User: I'd like to understand the surface that a small helical binder covers on a globin from the bacterial family Rhodanobacteraceae. Here are the two chains I'm starting from.
Target sequence: MNLSPQDKELLRRIDEVLHYRWDPIGVAGVPQASDEYESYVPQVFQLLKGTVDGKDVADYLNWLGTEHIGMGSDPSRDAEVVEALLRWRNHLLE
Starting binder sequence: SRAERQERAIDFAERAARELSPEEQMALIAESLVSGREAMAGYHYLYLTTEGGNVTVEELRELDEVAENGTLEEALAAVERIVREVLQ

This is the structural model for those sequences.
Amino acid sequence: MNLSPQDKELLRRIDEVLHYRWDPIGVAGVPQASDEYESYVPQVFQLLKGTVDGKDVADYLNWLGTEHIGMGSDPSRDAEVVEALLRWRNHLLE
Amino acid sequence: SRAERQERAIDFAERAARELSPEEQMALIAESLVSGREAMAGYHYLYLTTEGGNVTVEELRELDEVAENGTLEEALAAVERIVREVLQ
């Protein structure tokens, strides 16, 4: 199985959303930390492809931010991020 | 750049998916995850190996934990179990 051009574009958009809109550490605009969230992009992609309402994506983002990265919970940020991700998926993959 | 690193990780994962046996694929995923620097490619490879199947949030959390805190043997066991469950 290969990734489609639309899958590859969705991956790029997920990367941008995680770095600039999710950004629980607050490193947007810090060039030395540009790789901070990149390792989470494929996991988010895989969940986003299969999700109906984005709840599992929001659950995963909350776990990443709290348990894995060690920041506080921010459900309103996570919900806004999930809305943006769903709009990208629906636009690109329909 | 992030875009270039992402593209390289995808290209690596797609080549590996074409060239490796199922056993080699699961070993590569586990090795990539515990390496840290190659974790992004490892998760792309997981997606391709499961044929875009439904890996749950709980399974991804498990893999993230074993990647950070586990041994290669523990990672391989988790990968083998998850891939088998998704493909059935």
What does the binder sit on?

Model: It covers a mostly helical face of the target with mixed character. One part is charged and polar: Lys8, Arg12, Asp15, Glu16, His19, Ser34 and Glu38. Another is greasy or aromatic: Leu3, Leu11, Pro42, Leu47, Tyr60 and Trp63. The binder's first helix runs along the charged part, with Arg2 and Arg5 facing acids and Glu14 facing Lys8. Its third and fourth helices supply Tyr43, Tyr47, Val57 and Leu60 to the greasier part. Everything we say here about structure or binding comes from computer modelling, and none of it has been measured.

User: Let me start in helix 1. Assume glutamate were introduced in place of Gln6. Is binding to the target predicted to drop?

Model: Yes, it's predicted to drop, and by a lot. The Gln6 side chain hydrogen-bonds to the backbone of the target's Leu11 and Arg12 and lies against Leu11. Glu6 keeps only loose contact with Leu11, Arg12 and Val41. The likely reason is that a neutral amide suits this spot better than a negative charge. The template stays as it was.

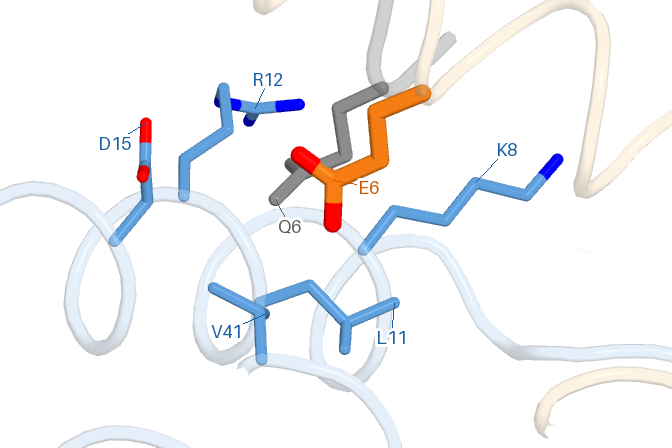
Glutamate in place of the binder's Gln6, with the target's Lys8, Leu11, Arg12, Asp15 and Val41; old side chain gray, new one orange, target residues blue. Throughout, dashed lines are the polar contacts of just the one model drawn; the text follows the consensus of the predictions, so the two can differ.

User: Now a double mutant in helix 3: lysine in place of the binder's Glu38 and glutamate in place of Met40. Is predicted binding gained or reduced?

Model: Gained, by a clear margin, so this mutant becomes the template. The binder's Glu38 has no steady partner, whereas Lys38 rests on the target's Ser39 and hydrogen-bonds to His68. Met40 gives up its packing on the target's Glu38 and Pro42, and Glu40 finds no steady contact. In helix 1, Arg2 gains a salt bridge with Glu16 and Ala3 settles against Arg12, though Ile10 loses Leu11. Lysine's new contacts may help, but the two changes came together and can't be credited separately.

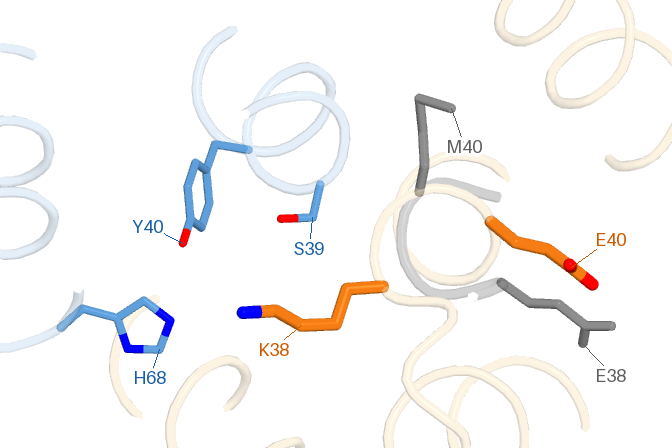
Lysine in place of the binder's Glu38 and glutamate in place of Met40, with the target's Ser39, Tyr40 and His68; the old binder is laid onto the new pose.

User: On that new template, does arginine in place of Gln6, together with lysine in place of Glu51, weaken or strengthen predicted binding?

Model: It weakens it, plainly. Arg6 makes a salt bridge with the target's Asp15, packs on Asp15 and Val41, and hydrogen-bonds to the backbone of Glu38. In exchange, Gln6's hydrogen bonds to Arg12 and the Leu11 backbone disappear. So do Arg2's salt bridge with Glu16 and Ala3's packing on Arg12. At the end of helix 3, Glu51 packs on Met1, while Lys51 makes only passing contact. Perhaps the new salt bridge doesn't repay those losses, but the pair can't be untangled. The template is unchanged.

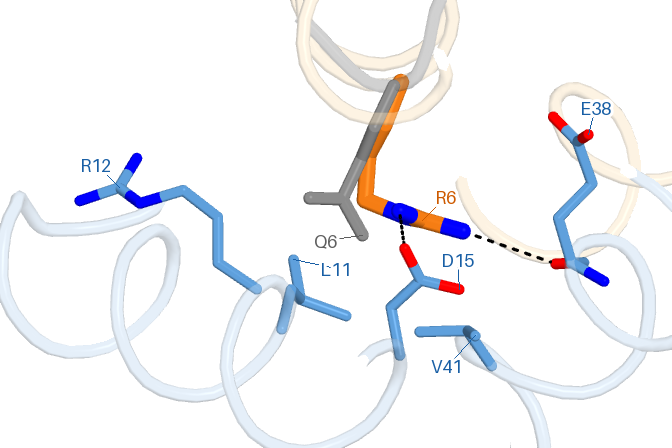
Arginine in place of the binder's Gln6, with the target's Leu11, Arg12, Asp15, Glu38 and Val41.

User: What about tyrosine in place of Ala3 and glutamate in place of Gln6? Will the target be bound less tightly?

Model: Yes, less tightly, by a plain margin in the predictions. Ala3 packs on the target's Arg12; Tyr3 hydrogen-bonds to Glu16 instead. Glu6 loses glutamine's contacts with Leu11 and Arg12 and ends up near Asp15, where two negative charges probably repel. Arg2 also loses its salt bridge with Glu16 and its hydrogen bond to His19, while Ala17 gains packing on Met1. The tyrosine's own share is unknown. This mutant isn't kept.

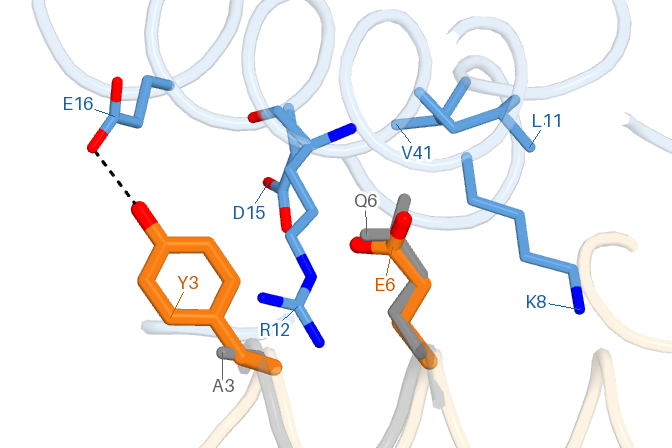
Tyrosine in place of the binder's Ala3 and glutamate in place of Gln6, with the target's Lys8, Leu11, Arg12, Asp15, Glu16 and Val41.

User: Moving to helix 4, give a verdict on leucine in place of Arg61 plus aspartate in place of Glu68: tighter, looser, or same binding?

Model: Looser, plainly so in the predictions. Leu61 does keep Arg61's packing on the target's Trp63, and adds Tyr60. At position 68, glutamate packs on and hydrogen-bonds to His68, but aspartate scarcely reaches it, probably because its side chain is shorter. Arg2 also shifts, trading its salt bridge with Glu16 and its packing on Asp15 for contact with Tyr20. Neither change can be blamed alone, and the template stands.

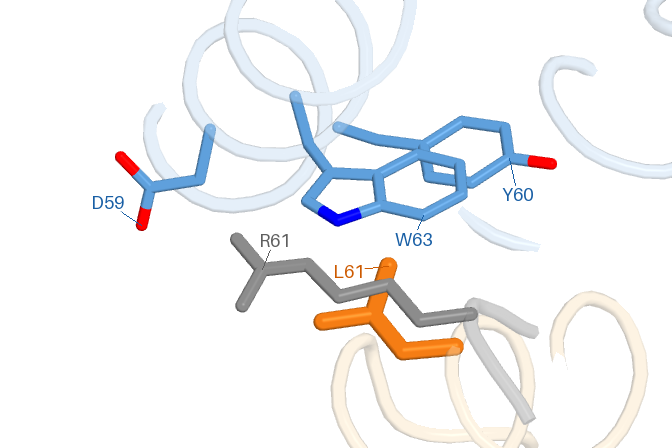
Leucine in place of the binder's Arg61, with the target's Asp59, Tyr60 and Trp63.

User: Back in helix 1, assume alanine were introduced in place of Glu14. Is binding predicted to drop?

Model: Yes, and the predicted drop is large. Glu14 forms a salt bridge with the target's Lys8. Alanine has no charge to offer and only brushes Asn2. The whole binder shifts in the model: Gln6 loses its hydrogen bond to Arg12, and Ile10 its packing on Lys8. Since this is a single change, the loss traces to position 14, most likely to the missing charge pair. The template keeps Glu14.

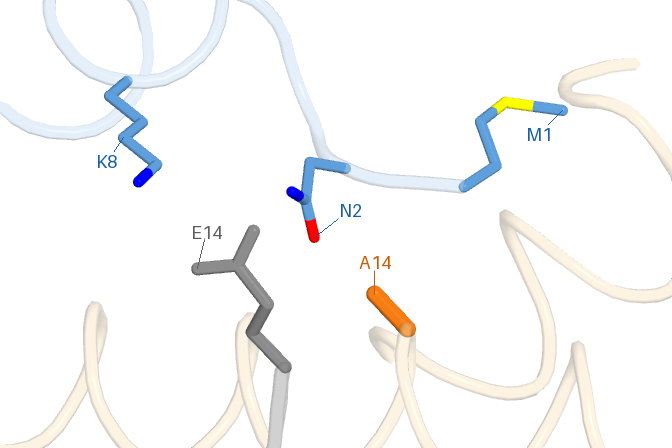
Alanine in place of the binder's Glu14, with the target's Met1, Asn2 and Lys8.

User: Is predicted binding gained or reduced with leucine in place of Gly53, in the loop after helix 3?

Model: Neither; it's about the same. Gly53 shares a backbone-to-backbone hydrogen bond with the target's Gln46. Leu53 packs on Lys49 instead, and nearby Thr50 picks up Met1. The new packing may roughly offset the lost hydrogen bond. With no gain, the template isn't replaced.

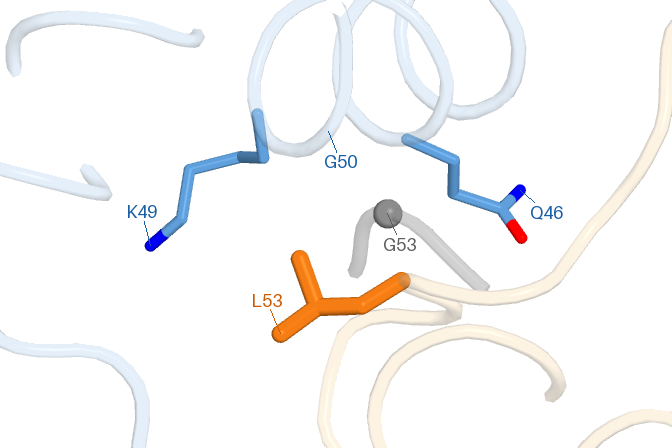
Leucine in place of the binder's Gly53, with the target's Gln46, Lys49 and Gly50.

User: Does isoleucine in place of Val55, with asparagine in place of Leu60, weaken or strengthen binding?

Model: It weakens it severely, according to the predictions; the model no longer finds a docking it can trust, so there are no new contacts to read. In the template, Val55 sits in the loop against the target's Gln46. Leu60, in helix 4, packs on Gln43, Leu47 and Tyr60. Asparagine's polarity is probably a poor match for that greasy setting, though the isoleucine came with it and its effect is unknown. The template is retained.

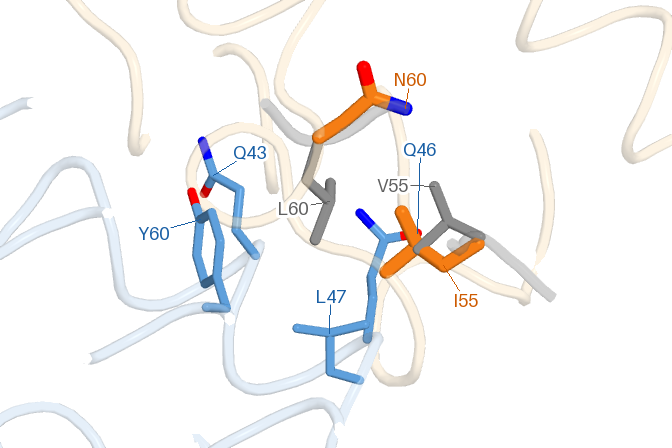
Isoleucine in place of the binder's Val55 and asparagine in place of Leu60, laid onto the earlier pose, with the target's Gln43, Gln46, Leu47 and Tyr60.

User: Will the target be bound less tightly after arginine in place of Tyr43 and tyrosine in place of Glu65?

Model: Yes, far less tightly, the predictions say. Tyr43, in helix 3, packs on the target's Leu11 and Pro42. Arg43 swaps that for a salt bridge with the target's Glu38. In helix 4, Glu65 packs on Trp63, but Tyr65 finds no steady partner. Arg2 also loses its packing on Asp15 and its hydrogen bond to His19. Losing an aromatic ring from a greasy patch may matter here, but the two changes aren't separated. The template doesn't change.

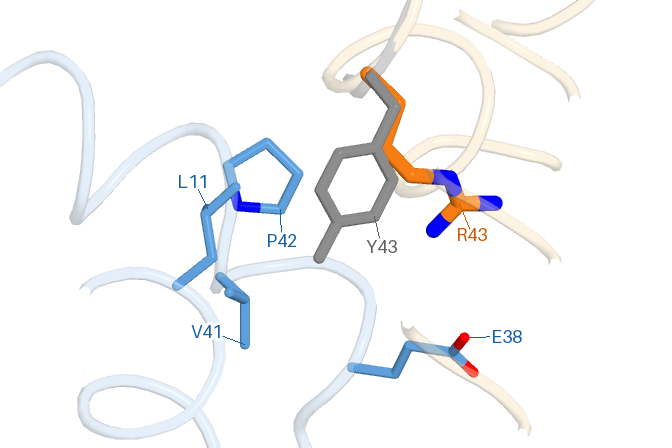
Arginine in place of the binder's Tyr43, with the target's Leu11, Glu38, Val41 and Pro42.

User: Give a verdict on arginine in place of the template's Lys38: tighter, looser, or same?

Model: Same, as far as the predictions can tell. Lys38 packs on the target's Ser39 and hydrogen-bonds to His68. Arg38 still packs on Ser39 but turns its hydrogen bond to Gln43. Elsewhere, Glu51 gains a salt bridge with Lys49 and Ala39 loses packing on the target's Glu38. Both side chains are long and positively charged, which may be why they're interchangeable. Lysine stays in the template.

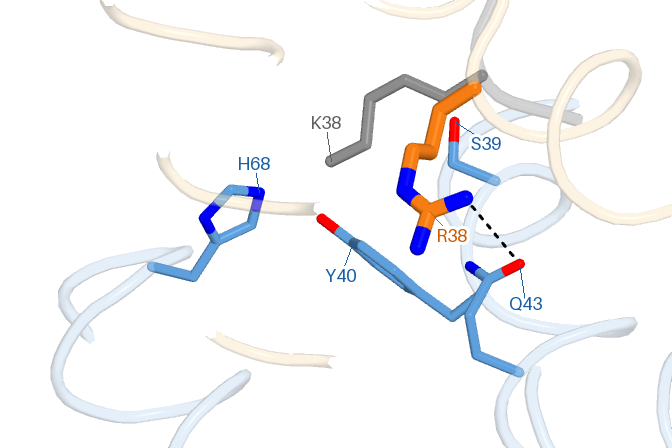
Arginine in place of the binder's Lys38, with the target's Ser39, Tyr40, Gln43 and His68.

User: Assume arginine were introduced in place of Gln6, this time with asparagine in place of Arg18. Is binding predicted to drop?

Model: Yes, it's predicted to drop plainly. Arg6 again makes a salt bridge with the target's Asp15, and it packs on Leu11 and Arg12, but glutamine's hydrogen bonds are gone again. Ala3 loses Arg12 and Ile10 loses Lys8, while Thr50 gains Met1. Position 18 has no steady target contact before or after, so suspicion falls on Arg6, without proof. The template keeps Gln6.

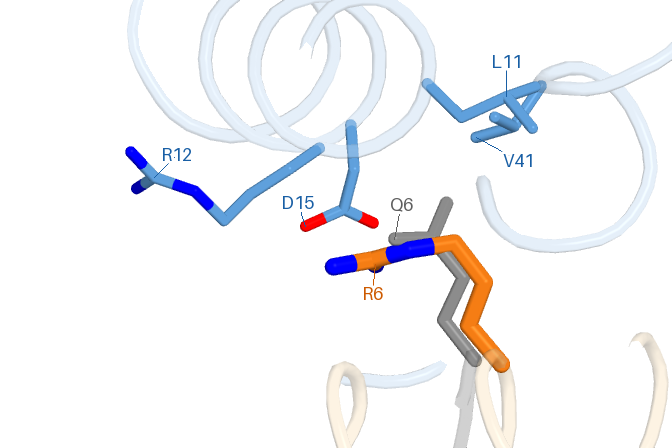
Arginine in place of the binder's Gln6, with the target's Leu11, Arg12, Asp15 and Val41.

User: Near the end of helix 3, is binding gained or reduced with methionine in place of Thr49?

Model: Reduced, and the predicted loss is large. Thr49 only grazes the target's Met1 and Gln46, and the methionine mutant has no reliable modelled docking. Those slight contacts don't explain so big an effect. The template is kept.

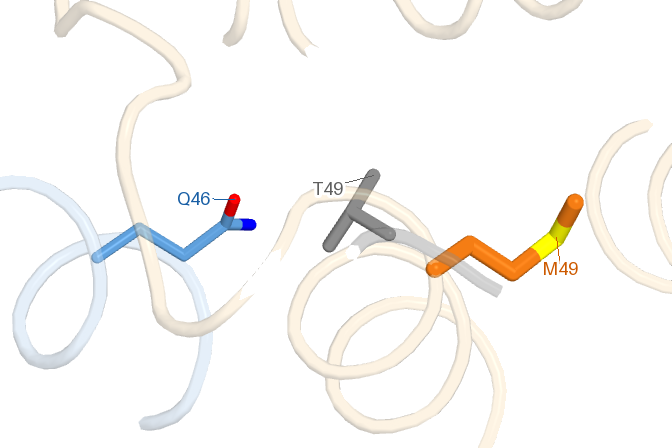
Methionine in place of the binder's Thr49, laid onto the earlier pose, with the target's Gln46.

User: Does proline in place of Tyr47, combined with lysine in place of Leu60, weaken or strengthen binding?

Model: It weakens it greatly in the predictions, again with no docking worth interpreting. Tyr47 packs on the target's Met1, Asn2 and Leu3, and Leu60 on Gln43, Leu47 and Tyr60. Proline gives up the aromatic ring and lysine brings charge to a greasy spot, so either could plausibly hurt. The mutant can't say which does, and the template remains.

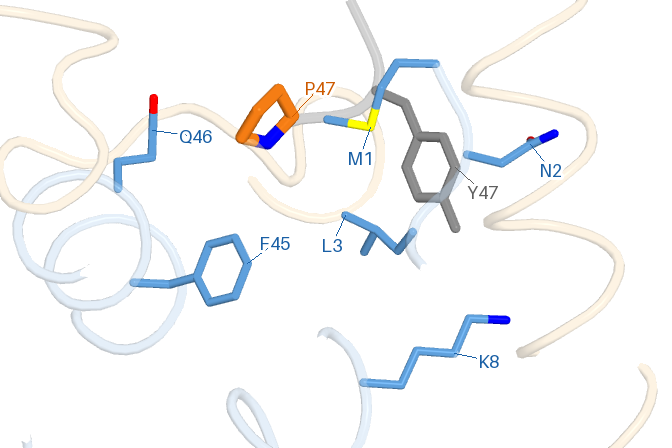
Proline in place of the binder's Tyr47, laid onto the earlier pose, with the target's Met1, Asn2, Leu3, Lys8, Phe45 and Gln46.

User: Will the target be bound less tightly after aspartate in place of Thr50 and alanine in place of Gly52?

Model: Yes, much less tightly, by prediction. Thr50 lightly touches the target's Met1, and Gly52 lightly touches Gln46. The mutant's placement on the target can't be trusted, and such faint contacts don't account for the size of the loss. Both original residues stay.

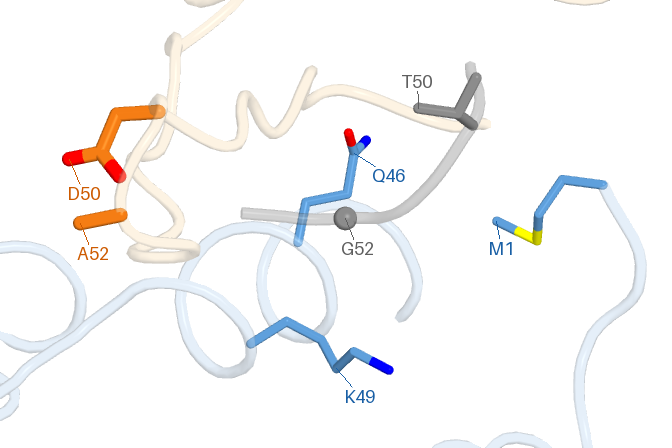
Aspartate in place of the binder's Thr50 and alanine in place of Gly52, laid onto the earlier pose, with the target's Met1, Gln46 and Lys49.

User: Give a verdict on asparagine in place of Gly42, in the middle of helix 3: tighter, looser, or same?

Model: Tighter, by a clear predicted margin, so Asn42 joins Lys38 and Glu40 in the template. Gly42 just grazes the target's Pro42. The Asn42 side chain hydrogen-bonds to the backbone of Ser39 and packs on Pro42 and Gln43. Gln6 also gains packing on Arg12, Ile10 on Leu11 and Thr50 on Met1, while Lys38 loses Ser39 and Tyr47 loses Asn2. As the only change, Asn42 earns the credit, probably because it brings a polar side chain where glycine has none.

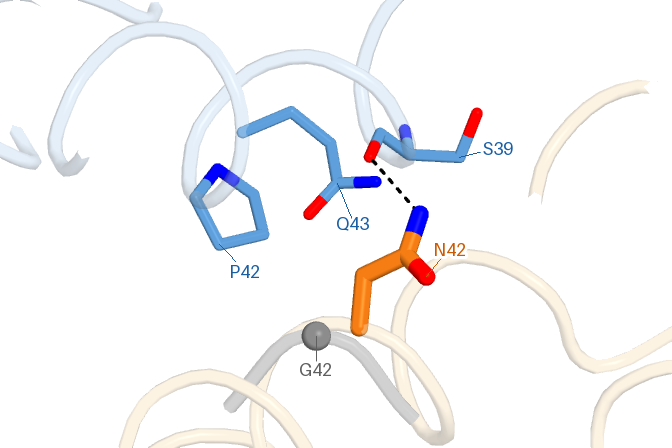
Asparagine in place of the binder's Gly42, with the target's Ser39, Pro42 and Gln43.

User: On this updated template, assume phenylalanine were introduced in place of Arg2 and aspartate in place of Glu68. Is binding predicted to drop?

Model: Yes, a plain drop is predicted. Arg2 forms salt bridges with the target's Asp15 and Glu16, hydrogen-bonds to His19 and packs on Ser34. Phe2 retains only packing on Asp15, and having no charge, it probably suits this acidic corner less well. Asp68 loses Glu68's packing on His68. Ala3, Gln6 and Ile10 each lose a contact too. The shares of the two changes remain unknown, and the template holds.

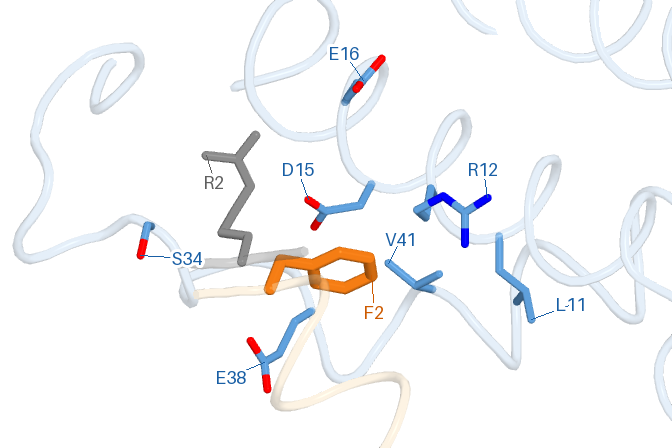
Phenylalanine in place of the binder's Arg2, with the target's Leu11, Arg12, Asp15, Glu16, Ser34, Glu38 and Val41.

User: And is binding gained or reduced with leucine in place of Arg5 and serine in place of Tyr47?

Model: Reduced, plainly, in the predictions. Arg5 hydrogen-bonds to the target's Ser34 and forms a salt bridge with Glu38; Leu5 has no steady contact. Tyr47 packs on Met1 and Leu3, while the smaller Ser47 just grazes Met1. Glu14 gains a hydrogen bond to the Leu3 backbone, which evidently isn't enough. Both changes cost contacts, so neither can be singled out, and the template is not replaced.

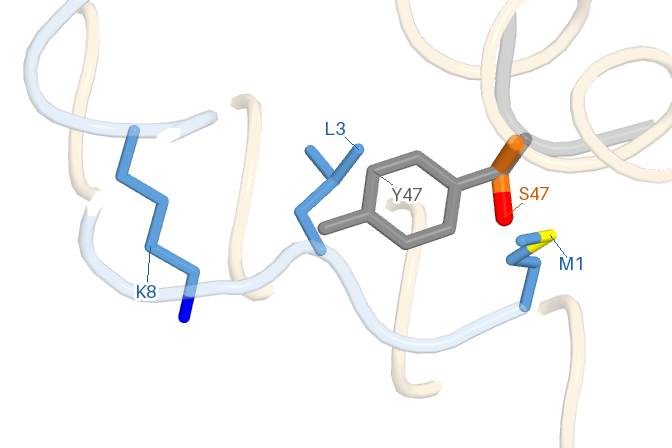
Serine in place of the binder's Tyr47, with the target's Met1, Leu3 and Lys8.

User: So which design ends up best?

Model: The template carrying Lys38, Glu40 and Asn42. It is predicted to bind far more strongly than the starting design.
Final binder sequence: SRAERQERAIDFAERAARELSPEEQMALIAESLVSGRKAEANYHYLYLTTEGGNVTVEELRELDEVAENGTLEEALAAVERIVREVLQ

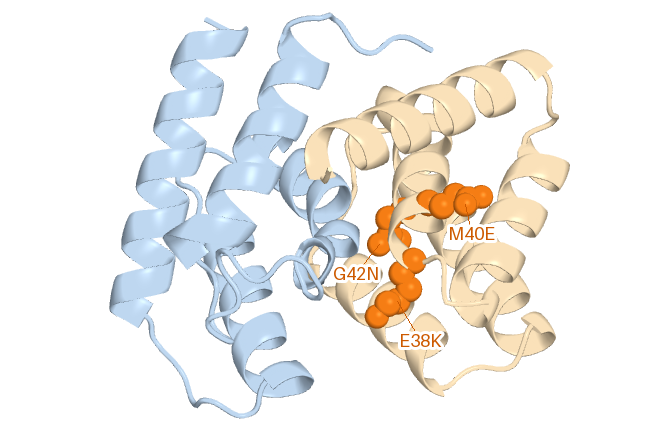
The whole final complex, target pale blue and binder pale orange, with the side chains that differ from the start as orange spheres.

User: What, then, does this target want from a binder?

Model: The predictions favor a first helix whose charges match the target's. That means positive side chains at 2 and 5, facing Asp15, Glu16 and Glu38, and a negative one at 14, facing Lys8. The case for Glu14 is firmest, because it was changed alone; Arg2 and Arg5 were replaced only alongside other residues. Position 6 favors neutral, polar glutamine. Glutamate alone is predicted to hurt badly, and arginine fared worse in both pairings despite its salt bridge with Asp15.

In helix 3, asparagine at 42 is the best-supported gain. Position 38 accepts lysine or arginine equally, but lysine's benefit over glutamate was never separated from the change at 40. Aromatic side chains at 43 and 47 and a greasy one at 60 look well matched to the surface around Leu11, Pro42, Leu3, Leu47 and Tyr60. Polar, charged or proline replacements there all fared worse, though always in pairs. Glutamate at 68 likewise seems preferable to aspartate, with the same doubt.

The predictions also advise against methionine at 49 and caution over changing 50 and 52 together, even though the contacts don't show why. Position 53 is more forgiving, since leucine does about as well as glycine. The broader lesson is that a new salt bridge isn't automatically a gain: what it displaces counts too.